# Mutating a nanobody against a PPC domain-containing protein

The target sequence comes from a PPC domain-containing protein of Archangium lansinium: MPSSASWGNTVTLVTGVDGWDDDVTHPFLLNGAALVDLSENVGLKIAVPEGATKLTVTTQGPTGTSRDPGDVDLYILNLKPPSTTKYTCKSEYVGIKQVCTITNPPPGSWYIQTYLTSGTYDVKATYE

The starting binder is a nanobody (VHH): QVQLVESGGGLVQAGGSLRLSCAASGFTYERPLMAWYRQAPGKEREWVAAIKVSNGNTRYADSVKGRFTISRDNAKNTVYLQMNSLKPEDTAVYYCNVIVSLYGNGQRQYWGQGTQVTVSA

In silico complex, binder last:
């Protein structure tokens, strides 16, 4: 994560304009962008260029006191939407914070799917 | 319909142990998160421990880590809270809780009636 960044950044989702595909049901996150304060499942994607050495997808909640642990699951898959049985990486710990890290990710669209059981969360995707 | 019935509460001396049980029925939803909460007199209800039914992953509040263990019997719809090294500050009514999501169509919470745990000095 950038040293000065917070998870409170808001970003406009981009759909159908990146030249990789135009699946409007899975909007693109720009590199390093976050979608914040989510209260439902989301499907998203990030266009990873040739030569990227690392893709990191993270869910995380706002900081502060909470009486509930929250629970969101994270799944990612290259080139198509993931499911609970088809994924490159999943993260299903109890809580809001989940991380998927892919070393030397293949290029193309990486699909991101969350399943929210409790609470609210942010999702962020970054390649380098 | 989801029903949750807690048992196993009681009076115990500090340093002692209790095991709470929560019998659950009516689970037809995906991805239930089952949890224990507690509420001491004059305080807000606080989360204690949670377990994901689908994979057994657990998490604990800092105040109980290392002392309490949440578990589930795979053959039963029963969740347990093993409470060891009990302290007077663990005195509370303990509630079983389940949260389910209906495909992002809202979250549903269900609560048991609670079981009293009293830890004497």
């Amino acid at each position: 994560m950038p040293s000065s960044a917070s998870w409170g950044n808001t970003v406009t989702l981009v759909t159908g304009v990146d030249g990789w595909d135009d699946d409007v049901t899975h909007p693109f996150l720009l590199n390093g962008a976050a979608l914040v304060d989510l209260s439902e499942n989301v499907g998203l994607k990030i266009a990873v260029p040739e030569g990227a050495t690392k893709l990191t997808v993270t869910t995380q909640g706002p900081t502060g006191t909470s009486r509930d642990p929250g629970d969101v699951d994270l799944y990612i898959l290259n080139l198509k939407p993931p499911s609970t049985t088809k994924y490159t990486c999943k993260s299903e710990y109890v809580g809001i914070k989940q991380v998927c890290t892919i070393t030397n990710p293949p290029p193309g669209s990486w699909y991101i799917q969350t399943y929210l059981t409790s609470g609210t969360y942010d999702v962020k995707a970054t390649y380098e | 319909q989801v029903q949750l019935v807690e048992s196993g509460g009681g009076l115990v001396q500090a340093g002692g142990s209790l095991r709470l049980s929560c019998a659950a029925s009516g689970f037809t939803y995906e991805r239930p998160l089952m949890a224990w909460y507690r509420q001491a007199p004059g305080k807000e209800r606080e989360w204690v421990a949670a377990i994901k039914v689908s994979n057994g992953n657990t998490r604990y509040a800092d105040s109980v880590k290392g002392r309490f263990t949440i578990s589930r019997d795979n053959a039963k719809n029963t969740v347990y809270l093993q409470m060891n090294s009990l302290k007077p500050e663990d005195t509370a009514v303990y509630y079983c809780n389940v949260i389910v999501s209906l495909y992002g169509n809202g979250q549903r919470q269900y609560w048991g009636q609670g079981t009293q745990v009293t830890v004497s000095a």

The site combines acidic target residues (Asp71, Asp73, Glu92), a loop bearing Val94, a loop bearing Arg67 and Asp68, and a strand from Tyr115 to Ser118. Numbering is sequential along each chain and follows no antibody scheme. All structures and binding effects here are computed predictions, not experimental findings.

Every mutation is in the binder, and each mutant is compared with the parent sequence, the best design so far.

## Glutamine 107 to leucine

What this mutation produces is much weaker predicted binding. In CDR3, Gln107 rests against target Thr117 and Ser118 and hydrogen-bonds to the Gly119 backbone. Leucine cannot make that bond, which may be why the mutant has no reliable placement on the target.

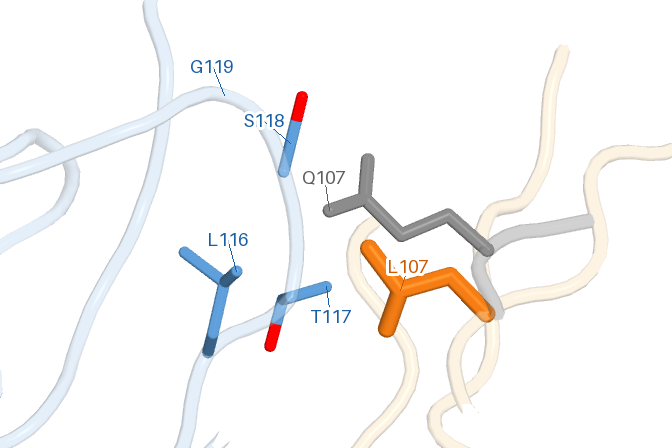
Glutamine 107 to leucine beside target Leu116 to Gly119, with the old side chain gray, the new one orange and target residues blue. In every panel, a dashed line is a polar contact in that particular model; a bond that most other predictions lack is treated as absent in the text.

## Arginine 108 to glutamate

In this mutant, the binder's predicted hold is stronger, and Glu108 enters the parent sequence. Neither side chain at this CDR3 position steadily touches the target. Elsewhere, binder Asn57 trades a hydrogen bond to the target's Glu92 backbone for packing against Tyr93, but the contacts do not clearly explain the gain.

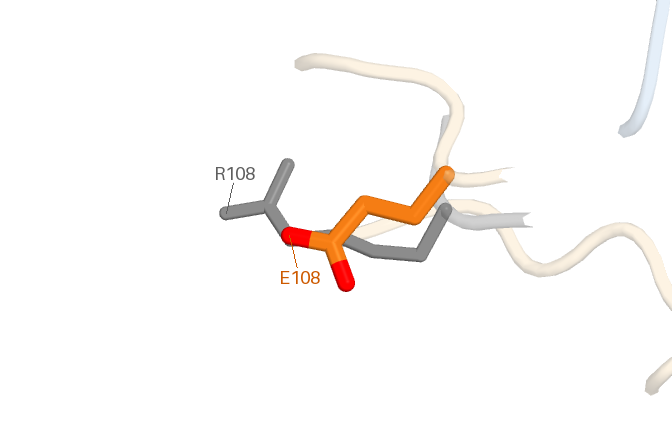
Arginine 108 to glutamate, with no target residue near enough to draw.

## Asparagine 55 to aspartate, arginine 59 to lysine, isoleucine 99 to leucine

The predicted effect on target engagement is a large reduction. In the parent sequence, Asn55 hydrogen-bonds to target Glu92, Arg59 lies against Val94, and Ile99 against Thr117 and Ser118. The mutant's arrangement is uncertain. Aspartate might repel Glu92, but no mutation is tested alone.

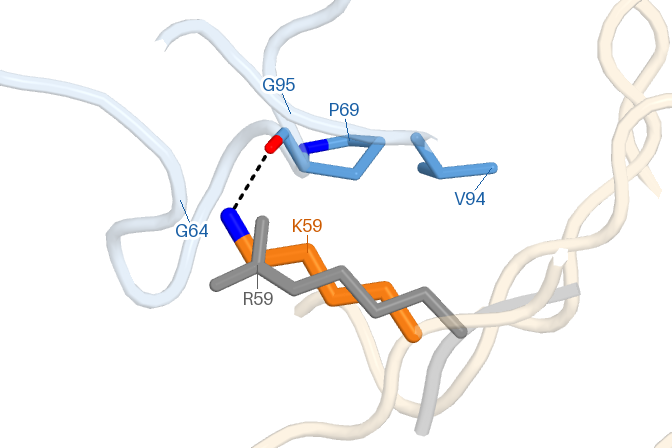
Arginine 59 to lysine near target Pro69, Val94 and Gly95.

## Leucine 33 to glutamine

This exchange yields far weaker computed binding, with no dependable complex. Leu33, in CDR1, sits against target Asp71 and Val94. A polar amide probably makes a poor partner for the nonpolar valine.

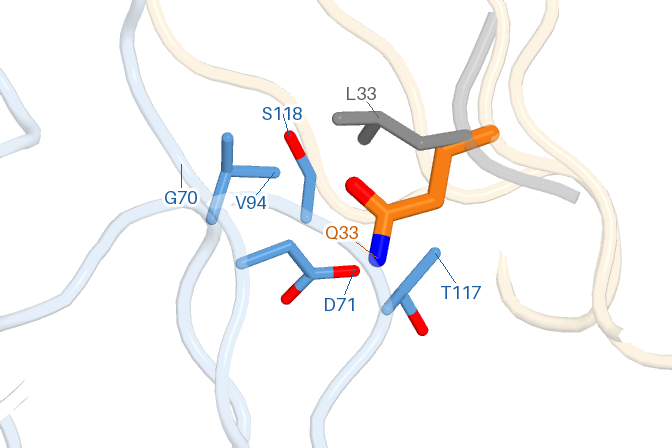
Leucine 33 to glutamine, laid onto the parent's pose, near target Asp71 and Val94.

## Lysine 52 to glycine

With glycine here, the modelled hold is much weaker. Lys52, in CDR2, forms salt bridges with target Asp71 and Asp73, hydrogen-bonds to the Glu92 backbone and touches Val94. Removing the positive side chain from this acidic patch plausibly explains why no clear binding mode remains.

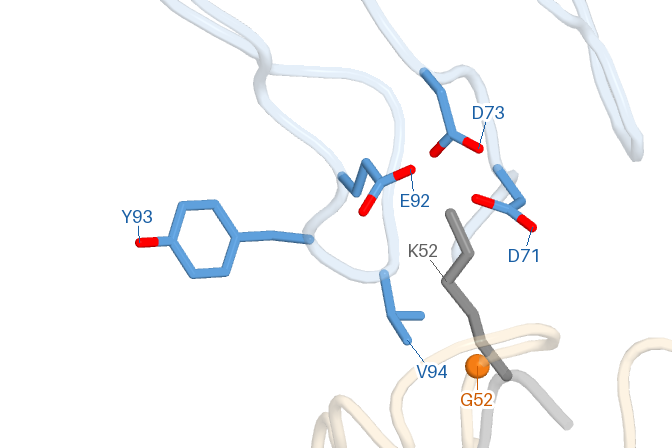
Lysine 52 to glycine, laid onto the parent's pose, near target Asp71, Asp73 and Glu92.

## Lysine 52 to tyrosine, threonine 58 to tyrosine, glycine 104 to arginine

Predicted engagement falls far below that of the parent sequence, and the binder's placement is uncertain. Thr58 only grazes target Val94, as Gly104 does Glu40 and Asn41. Tyrosine cannot replace the salt bridges of Lys52, though added bulk at the other positions could also contribute.

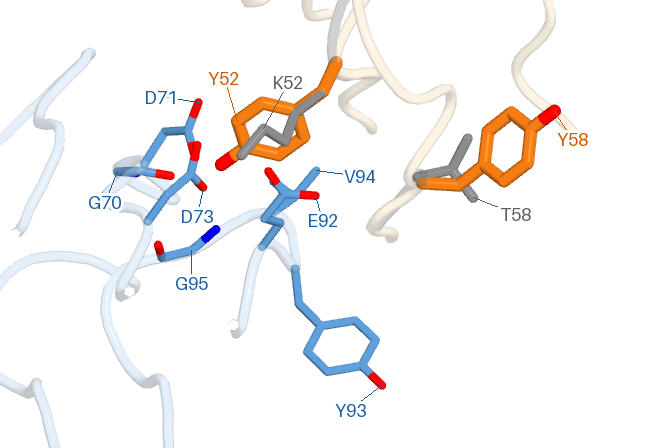
Lysine 52 and threonine 58 to tyrosine, laid onto the parent's pose, near target Asp71, Asp73 and Val94.

## Leucine 33 to proline, alanine 50 to glycine, isoleucine 99 to arginine

What these mutations produce is much weaker predicted binding, without a trustworthy structure. They disturb the packing residues Leu33 and Ile99, along with Ala50, which brushes target Pro69 and Val94. Proline and glycine may unsettle the backbone, and arginine may crowd target Thr117, but these effects cannot be separated.

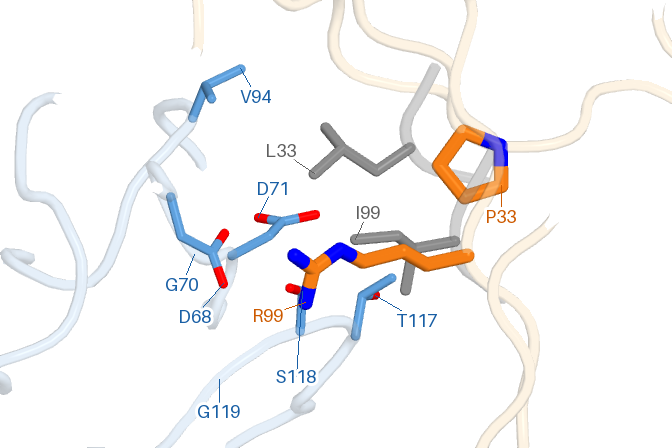
Isoleucine 99 to arginine and leucine 33 to proline, laid onto the parent's pose, near target Asp71, Val94 and Thr117.

## Leucine 33 to isoleucine, arginine 59 to lysine, serine 101 to aspartate

This mutant's expected hold is far weaker, and its contacts cannot be assigned. Leu33 and Arg59 both meet target Val94, while Ser101 hydrogen-bonds to the target's Leu116 backbone. Even conservative swaps change shape, and aspartate lacks serine's donor hydroxyl, so several causes are possible.

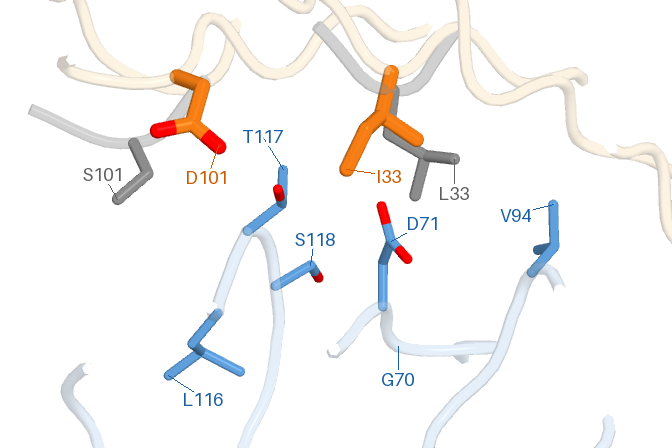
Leucine 33 to isoleucine and serine 101 to aspartate, laid onto the parent's pose, near target Val94 and Leu116.

## Lysine 52 to arginine, isoleucine 99 to arginine, serine 101 to proline

The computed effect on engagement is a steep decline, with no settled binding mode. Arginine keeps the charge facing target Asp71 and Asp73 but changes its geometry. Position 99 gains length and charge, and proline removes the Ser101 hydroxyl. Any of these could be responsible.

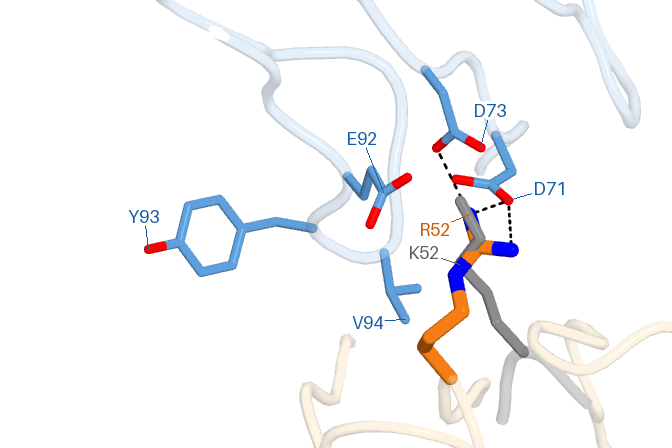
Lysine 52 to arginine near target Asp71, Asp73 and Glu92.

## Isoleucine 99 to alanine

This mutation produces tighter predicted binding, and Ala99 is carried forward. Alanine only skims target Thr117 and Ser118, where isoleucine packs. Thr117 loses its packing with binder Gln107 but gains packing with Ser101 and a backbone hydrogen bond with Arg31. The smaller CDR3 side chain may let its neighbours settle against the strand.

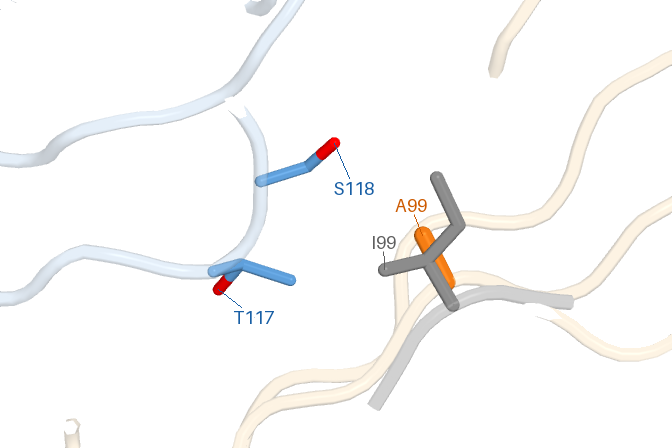
Isoleucine 99 to alanine beside target Thr117 and Ser118.

## Tyrosine 103 to aspartate

In this mutant, the predicted hold is about unchanged, and Tyr103 stays. Its glancing contact with target Asn41 disappears, as does the packing of binder Lys52 against Asp71. Neither seems to contribute much in this parent sequence.

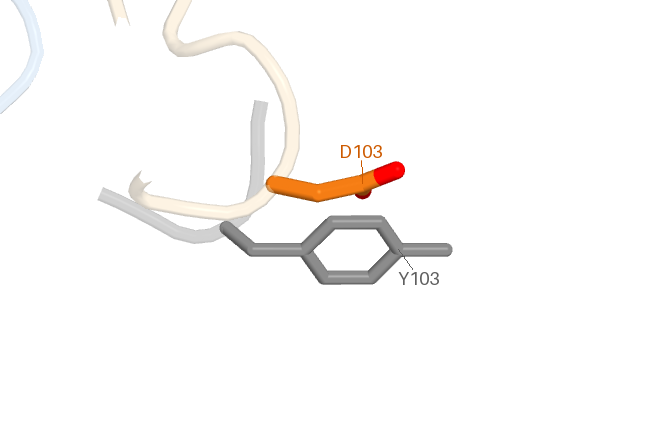
Tyrosine 103 to aspartate, with no target residue near enough to draw.

## Arginine 59 to methionine, alanine 99 to leucine, asparagine 105 to serine

Modelled engagement is greatly reduced. Met59 still meets target Val94, Leu99 reaches Ser118, and position 105 loses a faint contact with Glu40. Binder Arg31 loses its backbone hydrogen bond with Thr117, and Lys52 its packing against Asp71 and Glu92. Renewed bulk at 99 may undo alanine's benefit, although the other mutations could share the blame.

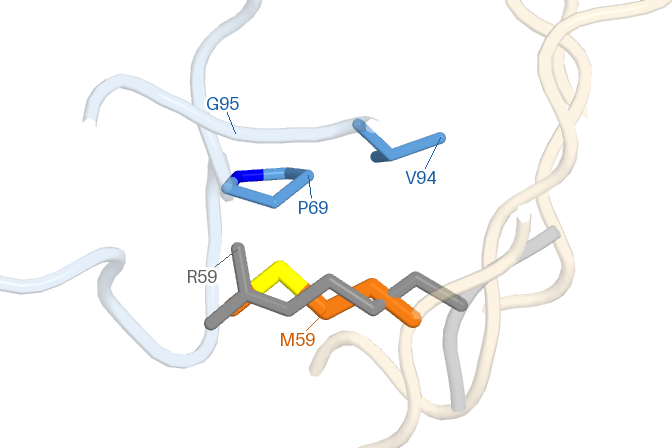
Arginine 59 to methionine near target Pro69, Val94 and Gly95.

## Valine 53 to serine

What this change produces is essentially unaltered predicted binding, so Val53 remains. Neither residue at this CDR2 position makes lasting target contact. Binder Gln107 regains packing with target Thr117, while Arg31 and Lys52 lose theirs with Tyr115 and Asp71 respectively, apparently at little net cost.

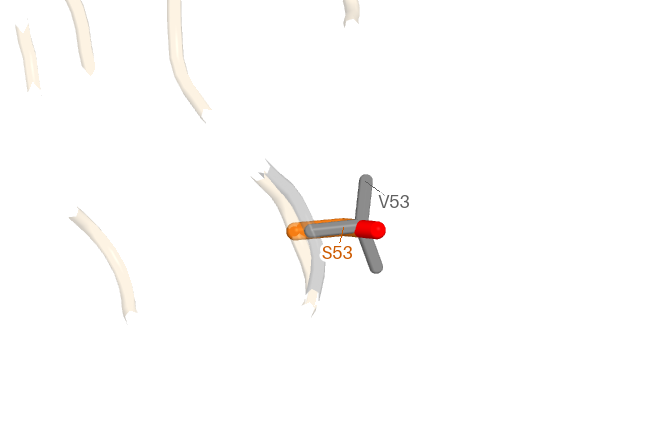
Valine 53 to serine, with no target residue near enough to draw.

## Proline 32 to isoleucine, asparagine 105 to glycine, glutamine 107 to arginine

Here the binder's computed hold is stronger, and all three mutations join the parent sequence. Arg107 keeps the hydrogen bond to the target's Gly119 backbone, adds one to the Ser39 backbone and lies against Leu116. Ile32 makes no steady contact, and Gly105 brushes target Asn41.

Binder Lys52 gains a hydrogen bond to the target's Tyr93 backbone, and Ser101 one to Thr117. Binder Arg31 gains packing with Asp73 but loses its Glu92 salt bridge and backbone bond with Thr117. Arginine's reach and donor groups offer a plausible explanation, but the credit belongs to the set.

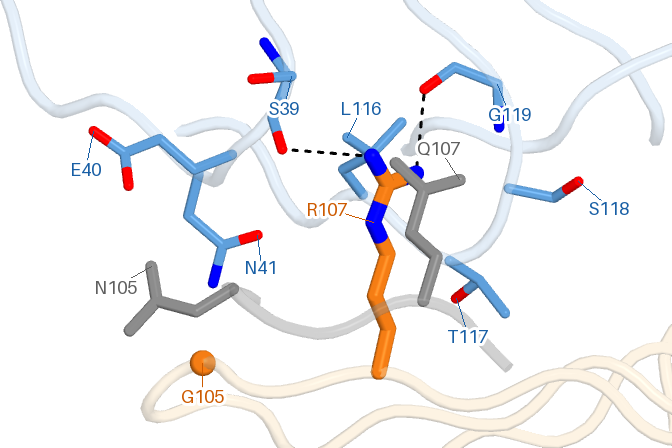
Glutamine 107 to arginine and asparagine 105 to glycine near target Ser39, Asn41, Leu116 and Gly119.

## Leucine 33 to isoleucine, lysine 52 to glycine, serine 101 to alanine

The predicted effect on engagement is a severe loss, leaving no reliable complex. The mutant lacks the Lys52 charge and the Ser101 hydroxyl beside target Thr117, and changes shape beside Val94. Glycine 52, harmful alone in an earlier parent sequence, may be sufficient explanation.

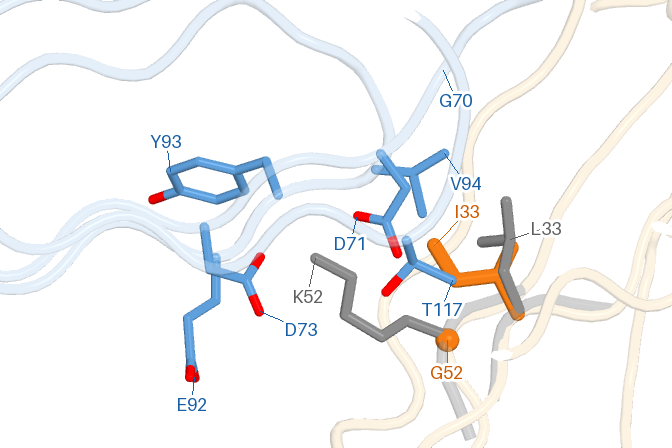
Leucine 33 to isoleucine and lysine 52 to glycine, laid onto the parent's pose, near target Asp71, Asp73 and Val94.

## Lysine 52 to histidine, alanine 99 to histidine, glycine 105 to leucine

Together these yield far weaker predicted binding and an uncertain placement. Histidine, shorter than lysine and mostly neutral, probably serves target Asp71 and Asp73 poorly. The other mutations add bulk where small residues lightly touch target Thr117, Ser118 and Asn41, so the cause remains unresolved.

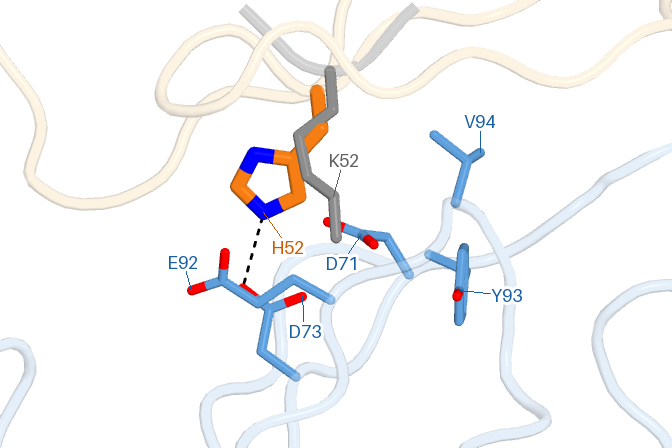
Lysine 52 to histidine near target Asp71, Asp73 and Glu92.

## What the target wants from a binder

The best design overall is: QVQLVESGGGLVQAGGSLRLSCAASGFTYERILMAWYRQAPGKEREWVAAIKVSNGNTRYADSVKGRFTISRDNAKNTVYLQMNSLKPEDTAVYYCNVAVSLYGGGREQYWGQGTQVTVSA

It carries proline 32 to isoleucine, isoleucine 99 to alanine, asparagine 105 to glycine, glutamine 107 to arginine and arginine 108 to glutamate. Its predicted binding is far better than the starting binder's, and its interface is modelled with confidence.

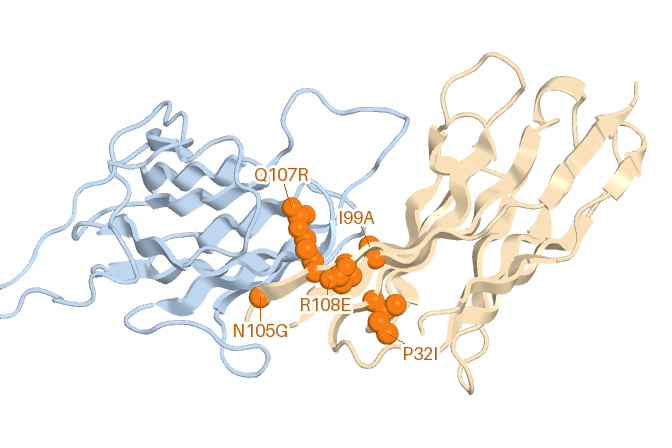
The final complex, with the target pale blue, the binder pale orange and side chains that differ from the start as orange spheres.

The predictions favor a binder with lysine at 52 facing target Asp71 and Asp73, and nonpolar leucine at 33 against Val94. Along the target's strand, they favor small alanine at 99 and a hydrogen-bond donor at 107, with serine retained at 101 beside Thr117. Glutamate is preferred to arginine at 108, for unclear reasons.

Other modelled contacts are not tested individually in this design. Binder Arg31 pairs with target Asp73, binder Asn55, Asn57 and Arg59 line the Val94 loop, and framework Tyr37, Glu44 and Trp47 hold the Arg67 loop. Binder Tyr103, earlier replaceable, now contacts target Asn41, Thr84 and Tyr115.

The predictions argue against removing the lysine side chain at 52, placing polar glutamine at 33 or putting nonpolar leucine at 107, and more tentatively against restoring bulk at 99.